Interviewer: The target is a DUF1799 domain-containing protein from an uncultured Megasphaera species.

Target sequence: MTDVWEWAVTKADYCQTCQDLGQDDDCASCEFHPPTLDRLNYTAYEVWARSQTQWRYSTIGGMGGSAPIPTGLDYAGVFAMAKSLDIDLAPGDVQKIQLLERYELKRIRELIDNAK

Starting minibinder: SPYEEQRKLLLMAMIANNKRRITIKMAALAGVDDPDSPKAKKIRKEIKILTKHLERNIRLLAQ

In silico complex, binder last:
Amino acid sequence: MTDVWEWAVTKADYCQTCQDLGQDDDCASCEFHPPTLDRLNYTAYEVWARSQTQWRYSTIGGMGGSAPIPTGLDYAGVFAMAKSLDIDLAPGDVQKIQLLERYELKRIRELIDNAK
Amino acid sequence: SPYEEQRKLLLMAMIANNKRRITIKMAALAGVDDPDSPKAKKIRKEIKILTKHLERNIRLLAQ
């Protein structure tokens, strides 16, 4: 599960650039090929991906004073999203979403620091 | 199919990453004093590329 997230944040742009240049003939054998997502993680990952509108934000600690920074998922919004899509969230799915949230927050801090 | 479900989930991951990077780069651009500086031009080029990727991924997911 986190390997799919890590691929999306580190390697996916290379694949898209290859497609833009029409050089995607050998993508299946490429070292940047996307990993297989375990079927046990499909529900958690789908809800994670569809809940990217449910982040809380704060301008406190933002550099330059005006840019909001994500601080965490609003889980009431996450649960409402899953319910609206008729998706059953088990406690194990919620724990997997919390894991992705921790990784994303760490990555967000890295991206902000690198952009300075 | 199992392939199509994985492809859909990978597209969602790519969309989430595209959006995150665009937001952060737009914030970085707003912090650059000179909008005509090499730094500002580089950030705008990166945003354009990420936006193109985002739009394509949204279209692919809708199909």

Designer: All structures and outcomes here are computed, not measured in an experiment.

Interviewer: Round 1 is L9A, in the binder's first helix, where the leucine rests against target Y42, Y45 and E46. What happens?

Designer: The variant is predicted to bind far more weakly, and it has no reliable placement on the target. Alanine is probably too short to cover those tyrosines. L9 stays.

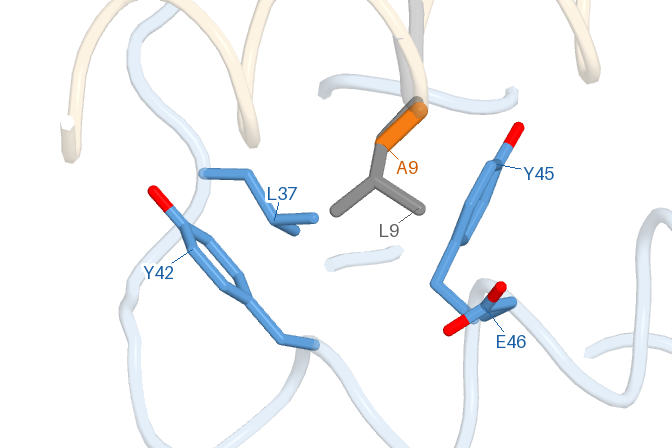
L9A laid onto the earlier pose near target Y42, Y45 and E46, with the old side chain gray, the new one orange and target residues blue. The close-ups each come from a single predicted structure, whose polar contacts are dashed; the discussion ignores those that don't recur across predictions.

Interviewer: Round 2 is K39R, in the second helix. The lysine only grazes target A115 and K116.

Designer: This one is less likely to bind, by the model, so K39 stays. Its position on the target is uncertain, and with the charge preserved, such faint contacts don't explain the drop.

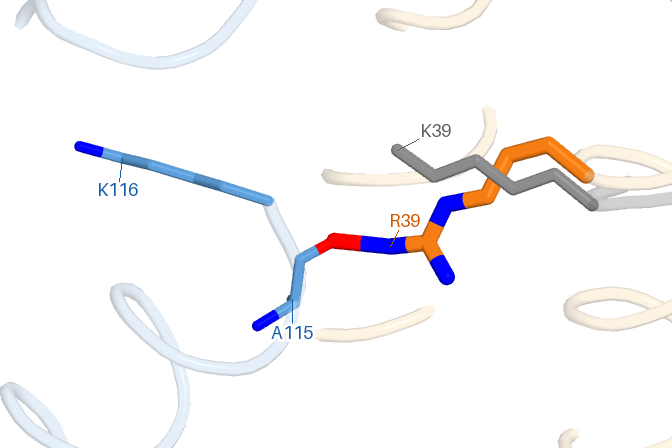
K39R beside target A115 and K116.

Interviewer: Round 3 is R20E. This first-helix arginine lies against target P70 and I108 and forms a salt bridge with E104.

Designer: The swap is predicted to be very harmful and is dropped. No dependable complex emerges, but glutamate would presumably turn attraction to target E104 into repulsion.

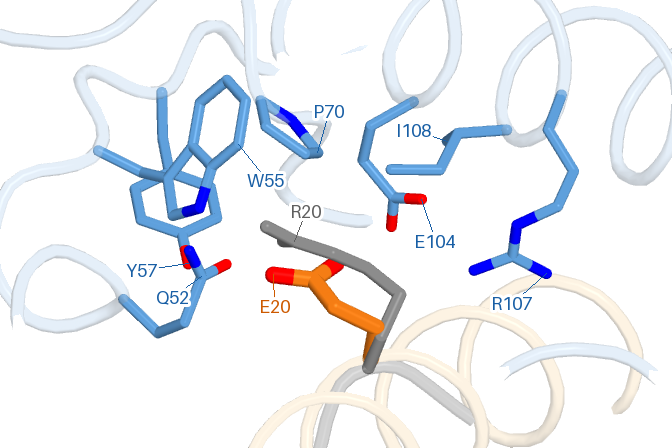
R20E among target W55, P70, E104 and I108.

Interviewer: Round 4 is L10N/R56A. In the first helix, L10 touches target W7 and P34. In the second, R56 leans on target Q16, hydrogen-bonds to its backbone and pairs with the charge of D20.

Designer: The pair is predicted to bind more tightly and becomes the working design. Binder N10 still touches target W7 and adds a hydrogen bond to Y45, while binder A56 hardly reaches target Q16. Elsewhere, binder N17 gains a hydrogen bond to the backbone of target V9, and some first-helix packing shifts. The bond to Y45 may help, but this round can't separate the swaps.

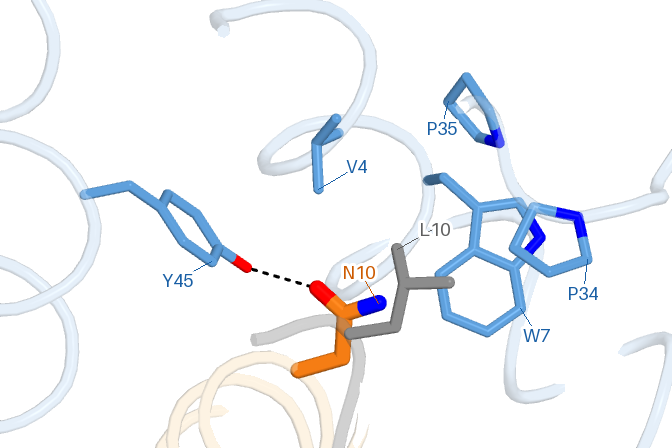
L10N near target W7, P34 and Y45.

Interviewer: Round 5 is Q6W/K39Y. Binder Q6, early in the first helix, hydrogen-bonds to the target backbone at P35 and L37, and binder K39 just brushes target K116.

Designer: The model makes this much less likely to bind, and neither swap is kept. There is no trustworthy structure to inspect. Tryptophan may fail to replace glutamine's backbone bonds, though either ring could be responsible.

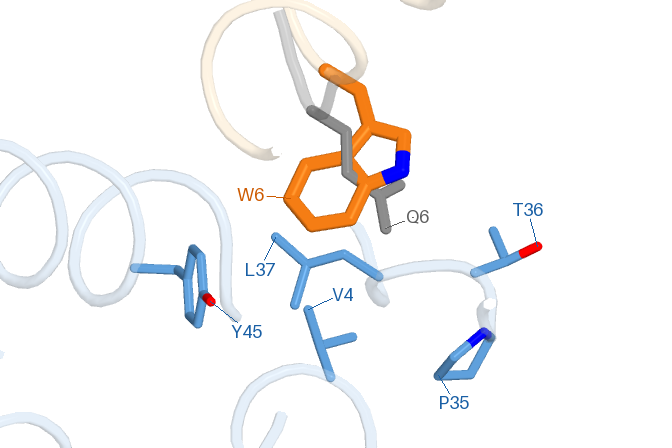
Q6W near target P35, T36, L37 and Y45.

Interviewer: Round 6 is R20K. The arginine still meets target P70 and I108 and bridges to E104. How does lysine fare?

Designer: Predicted binding is far weaker, with no settled arrangement, so R20 stays. Positive charge alone seems insufficient. Arginine's longer reach and flat guanidinium group may let it pack and pair with target E104 at once.

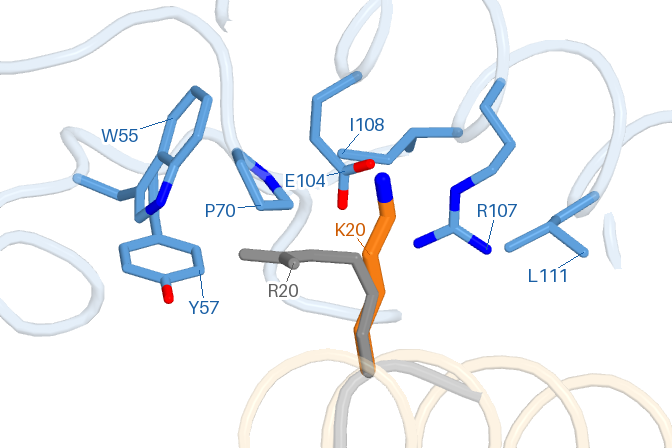
R20K laid onto the earlier pose, near target P70, E104 and I108.

Interviewer: Round 7 is N10L, with binder A56 left in place. The asparagine touches target W7 and hydrogen-bonds to Y45.

Designer: That is predicted to be very harmful, and N10 stays. The variant can't be placed reliably, but it does isolate position 10. Asparagine matters in this background, probably because its amide offers a hydrogen bond that leucine cannot.

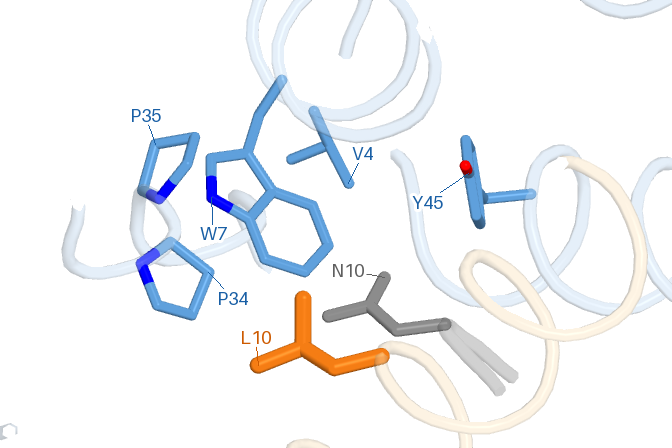
N10L beside target W7, P34 and Y45.

Interviewer: Round 8 is N57Y, in the second helix, where the asparagine hydrogen-bonds to target Q16.

Designer: It is far less likely to bind, by the model, and is set aside. Its contacts are unresolved. The large ring may fit poorly against the target helix there.

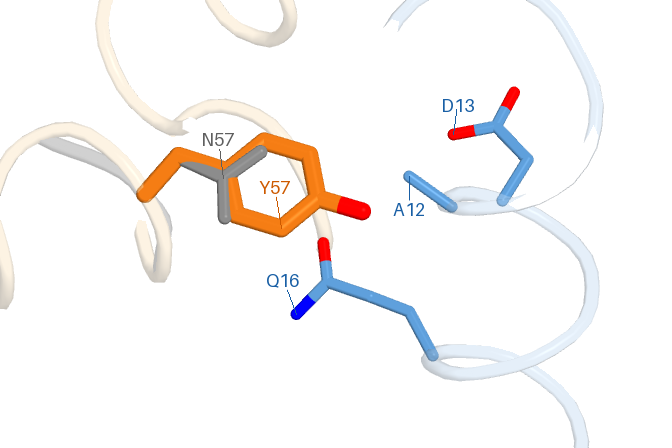
N57Y laid onto the earlier pose, near target A12, D13 and Q16.

Interviewer: Round 9 is A27M/N57Q. Binder A27, late in the first helix, shares a backbone-to-backbone hydrogen bond with target G65, and binder N57 bonds to target Q16.

Designer: The variant is predicted to bind much more weakly, so both swaps are dropped. No clear binding mode appears. Methionine might crowd the target loop, or glutamine might misplace its amide, but neither can be singled out.

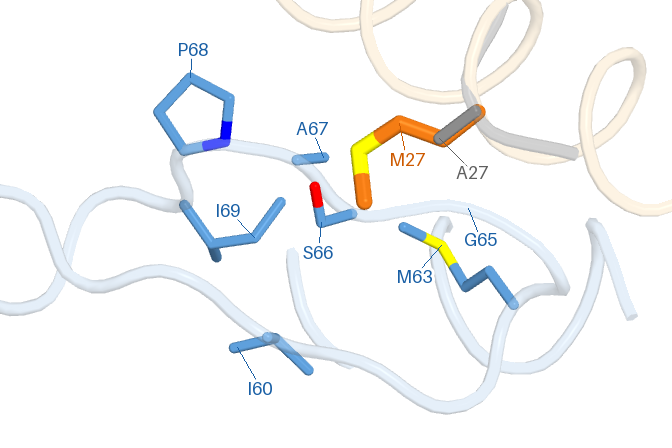
A27M laid onto the earlier pose, near target M63, G65 and S66.

Interviewer: Round 10 is H53N. This second-helix histidine sits against target D13, Q16 and T17 and hydrogen-bonds to D20.

Designer: The swap is predicted to be helpful and joins the working design. Binder N53 touches only target D13. Binder N57 loses its bond to target Q16, as does binder Q6 to target P35. Meanwhile, binder I24 and A27 gain packing against target M63 and S66, respectively. Perhaps the smaller side chain lets the binder settle toward that loop.

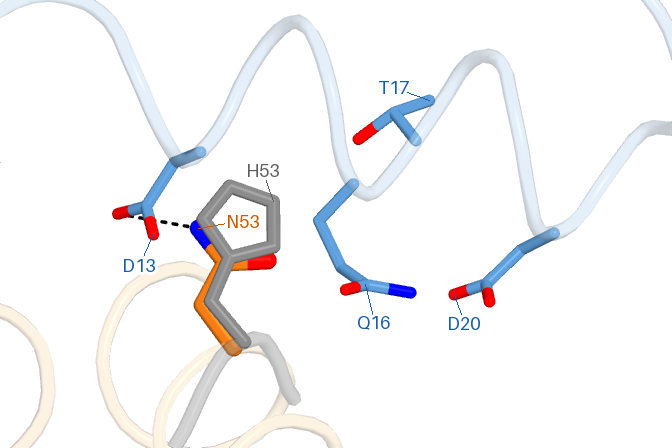
H53N beside target D13, Q16, T17 and D20.

Interviewer: Round 11 tries N10L on this new working design. The asparagine still contacts target W7 and bonds to Y45.

Designer: Binding is again predicted to be far weaker, without a dependable structure, and N10 stays. The preference holds with either residue at binder position 53, which supports a role for the bond to target Y45.

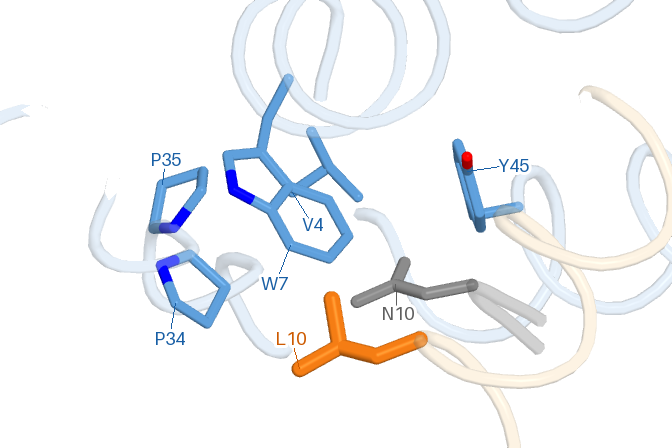
N10L with target W7, P34, P35 and Y45.

Interviewer: Round 12 is R21P, within the first helix. The arginine touches target L111 and lies near the like charge of target R107.

Designer: Proline is predicted to be very harmful, so R21 remains. The complex is too uncertain to read. Proline lacks the backbone NH that a helix needs, and the likely distortion could outweigh any relief from repulsion.

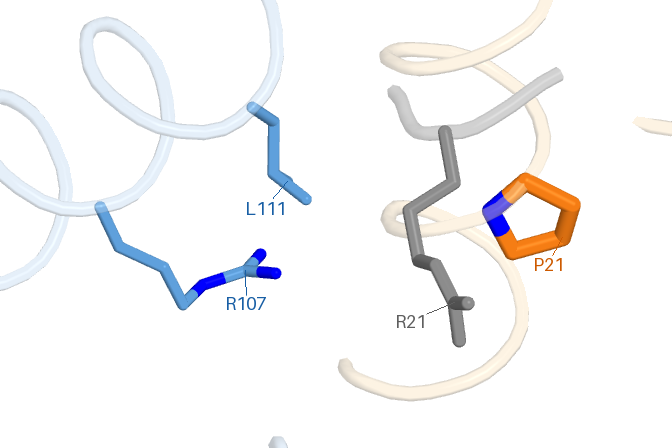
R21P near target R107 and L111.

Interviewer: Round 13 is N57P. By now this asparagine only skims target D13 and Q16.

Designer: By the model, the variant is much less likely to bind, and it finds no convincing position. With so little contact to lose, disruption of the second helix is the likelier cause. N57 stays.

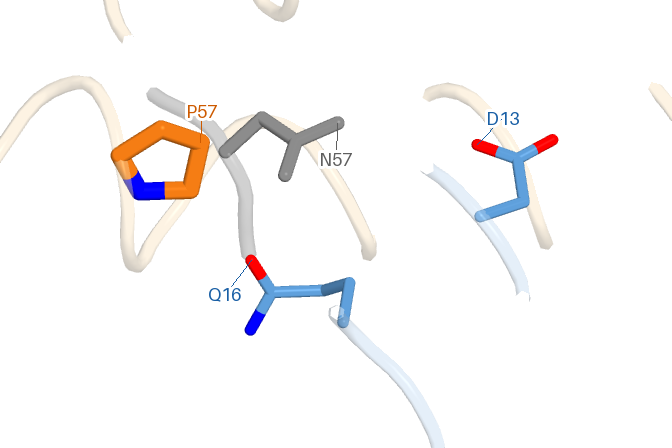
N57P beside target D13 and Q16.

Interviewer: Round 14 is L9Y. The leucine now nestles among target Y45, E46, A49 and R50.

Designer: Tyrosine there is predicted to weaken binding greatly, and L9 is retained. No new contacts can be trusted. Since alanine also fares badly, the site seems to suit a medium-sized, nonpolar side chain.

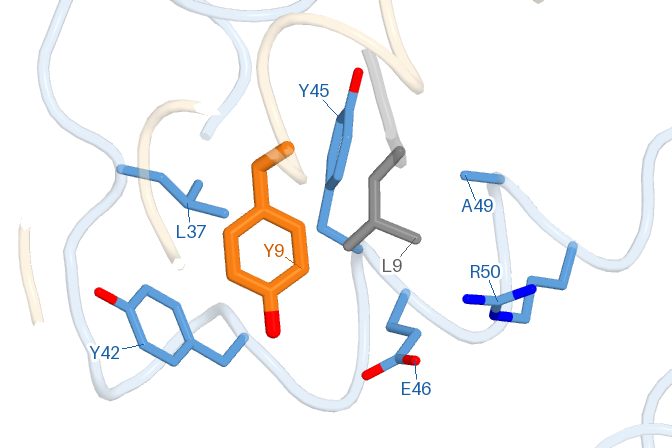
L9Y among target Y45, E46, A49 and R50.

Interviewer: Round 15 is A56R, restoring the starting residue in the second helix. The alanine has no consistent contact with the target.

Designer: This is predicted to bind more tightly and becomes the working design. Binder R56 forms salt bridges with target D13 and D20, lies along Q16 and hydrogen-bonds to T17. Binder M14 also picks up target D13. A long, positive side chain appears to suit this acidic patch, which suggests that round 4's gain came from N10.

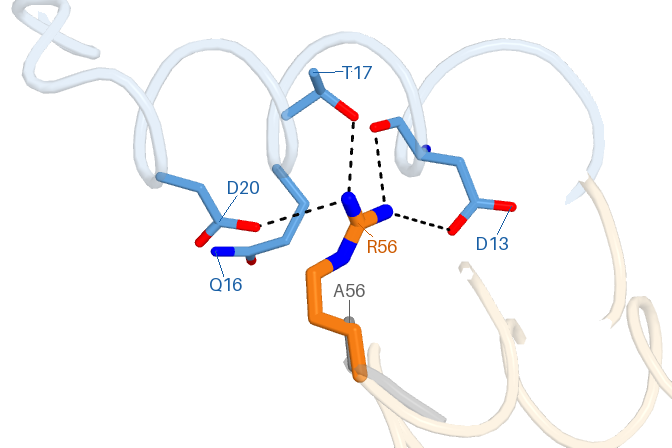
A56R beside target D13, Q16, T17 and D20.

Interviewer: Round 16 is Q6V/A28L, toward opposite ends of the first helix. Binder Q6 rests on target L37 and Y45, and binder A28 on target A115.

Designer: Together they are predicted to be very harmful, and neither carries forward. The binder's placement is unclear. Valine could lack the reach or leucine could be too bulky, but their effects aren't separable.

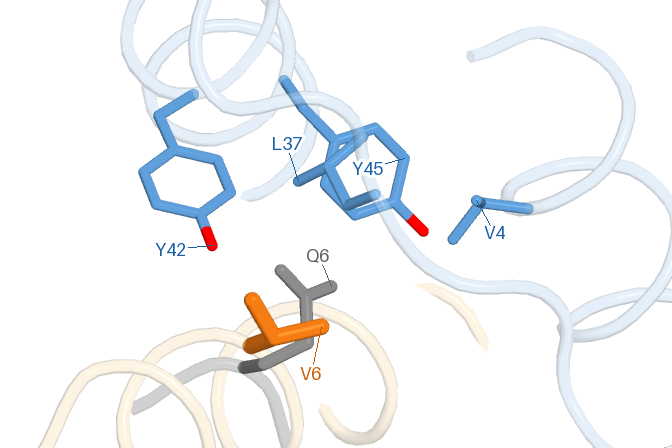
Q6V near target L37, Y42 and Y45.

Interviewer: Round 17 is K39G. In the working design, this lysine hydrogen-bonds to the backbone of target K116.

Designer: The variant is far less likely to bind, by the model, so K39 stays. Glycine makes no lasting target contact. Binder A27 loses its packing against target G65 and S66, although binder T23 gains target P68. Glycine may loosen the second helix as well as removing the bond, and arginine's earlier result suggests that charge alone doesn't replace lysine.

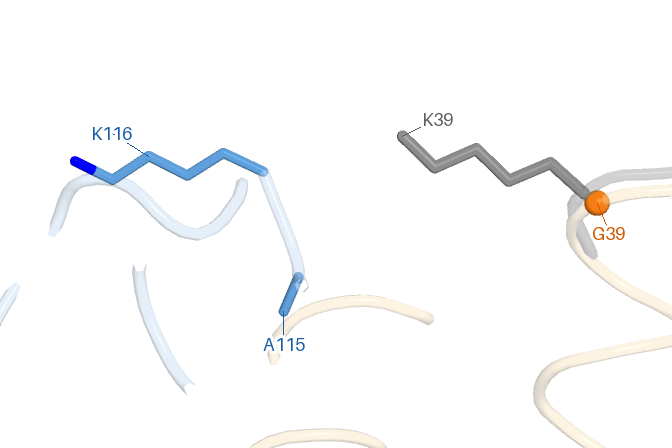
K39G beside target A115 and K116.

Interviewer: Which design comes out best overall?

Designer: The one from round 15, which differs from the start by L10N/H53N. It is predicted to bind far more tightly than the starting design, and its interface is modelled with confidence.

Final sequence: SPYEEQRKLNLMAMIANNKRRITIKMAALAGVDDPDSPKAKKIRKEIKILTKNLERNIRLLAQ

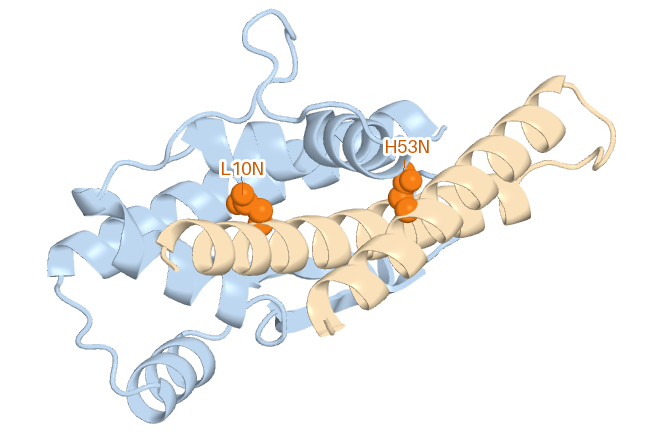
The whole final complex, with the target pale blue, the binder pale orange and the side chains changed by L10N/H53N as orange spheres.

Interviewer: What does this target want from a binder?

Designer: Along the binder's first helix, the predictions favor leucine at 9 against target Y45 and A49, asparagine at 10 bonding to target Y45, and arginine at 20 pairing with target E104 beside W55 and P70. Binder I24 and A27 meet the target loop around M63, though no single swap tests them.

On the second helix, they favor lysine at 39 near target K116, asparagine over histidine at 53, and arginine at 56 spanning target D13 and D20. Asparagine at 57 ends up bonded to target D13.

They disfavor proline at 21 or 57, glycine or arginine at 39, alanine or tyrosine at 9, leucine at 10, tyrosine at 57, and glutamate or even lysine at 20. Binder Q6, A27 and A28 change only in pairs predicted to bind much more weakly, so keeping them is the cautious choice.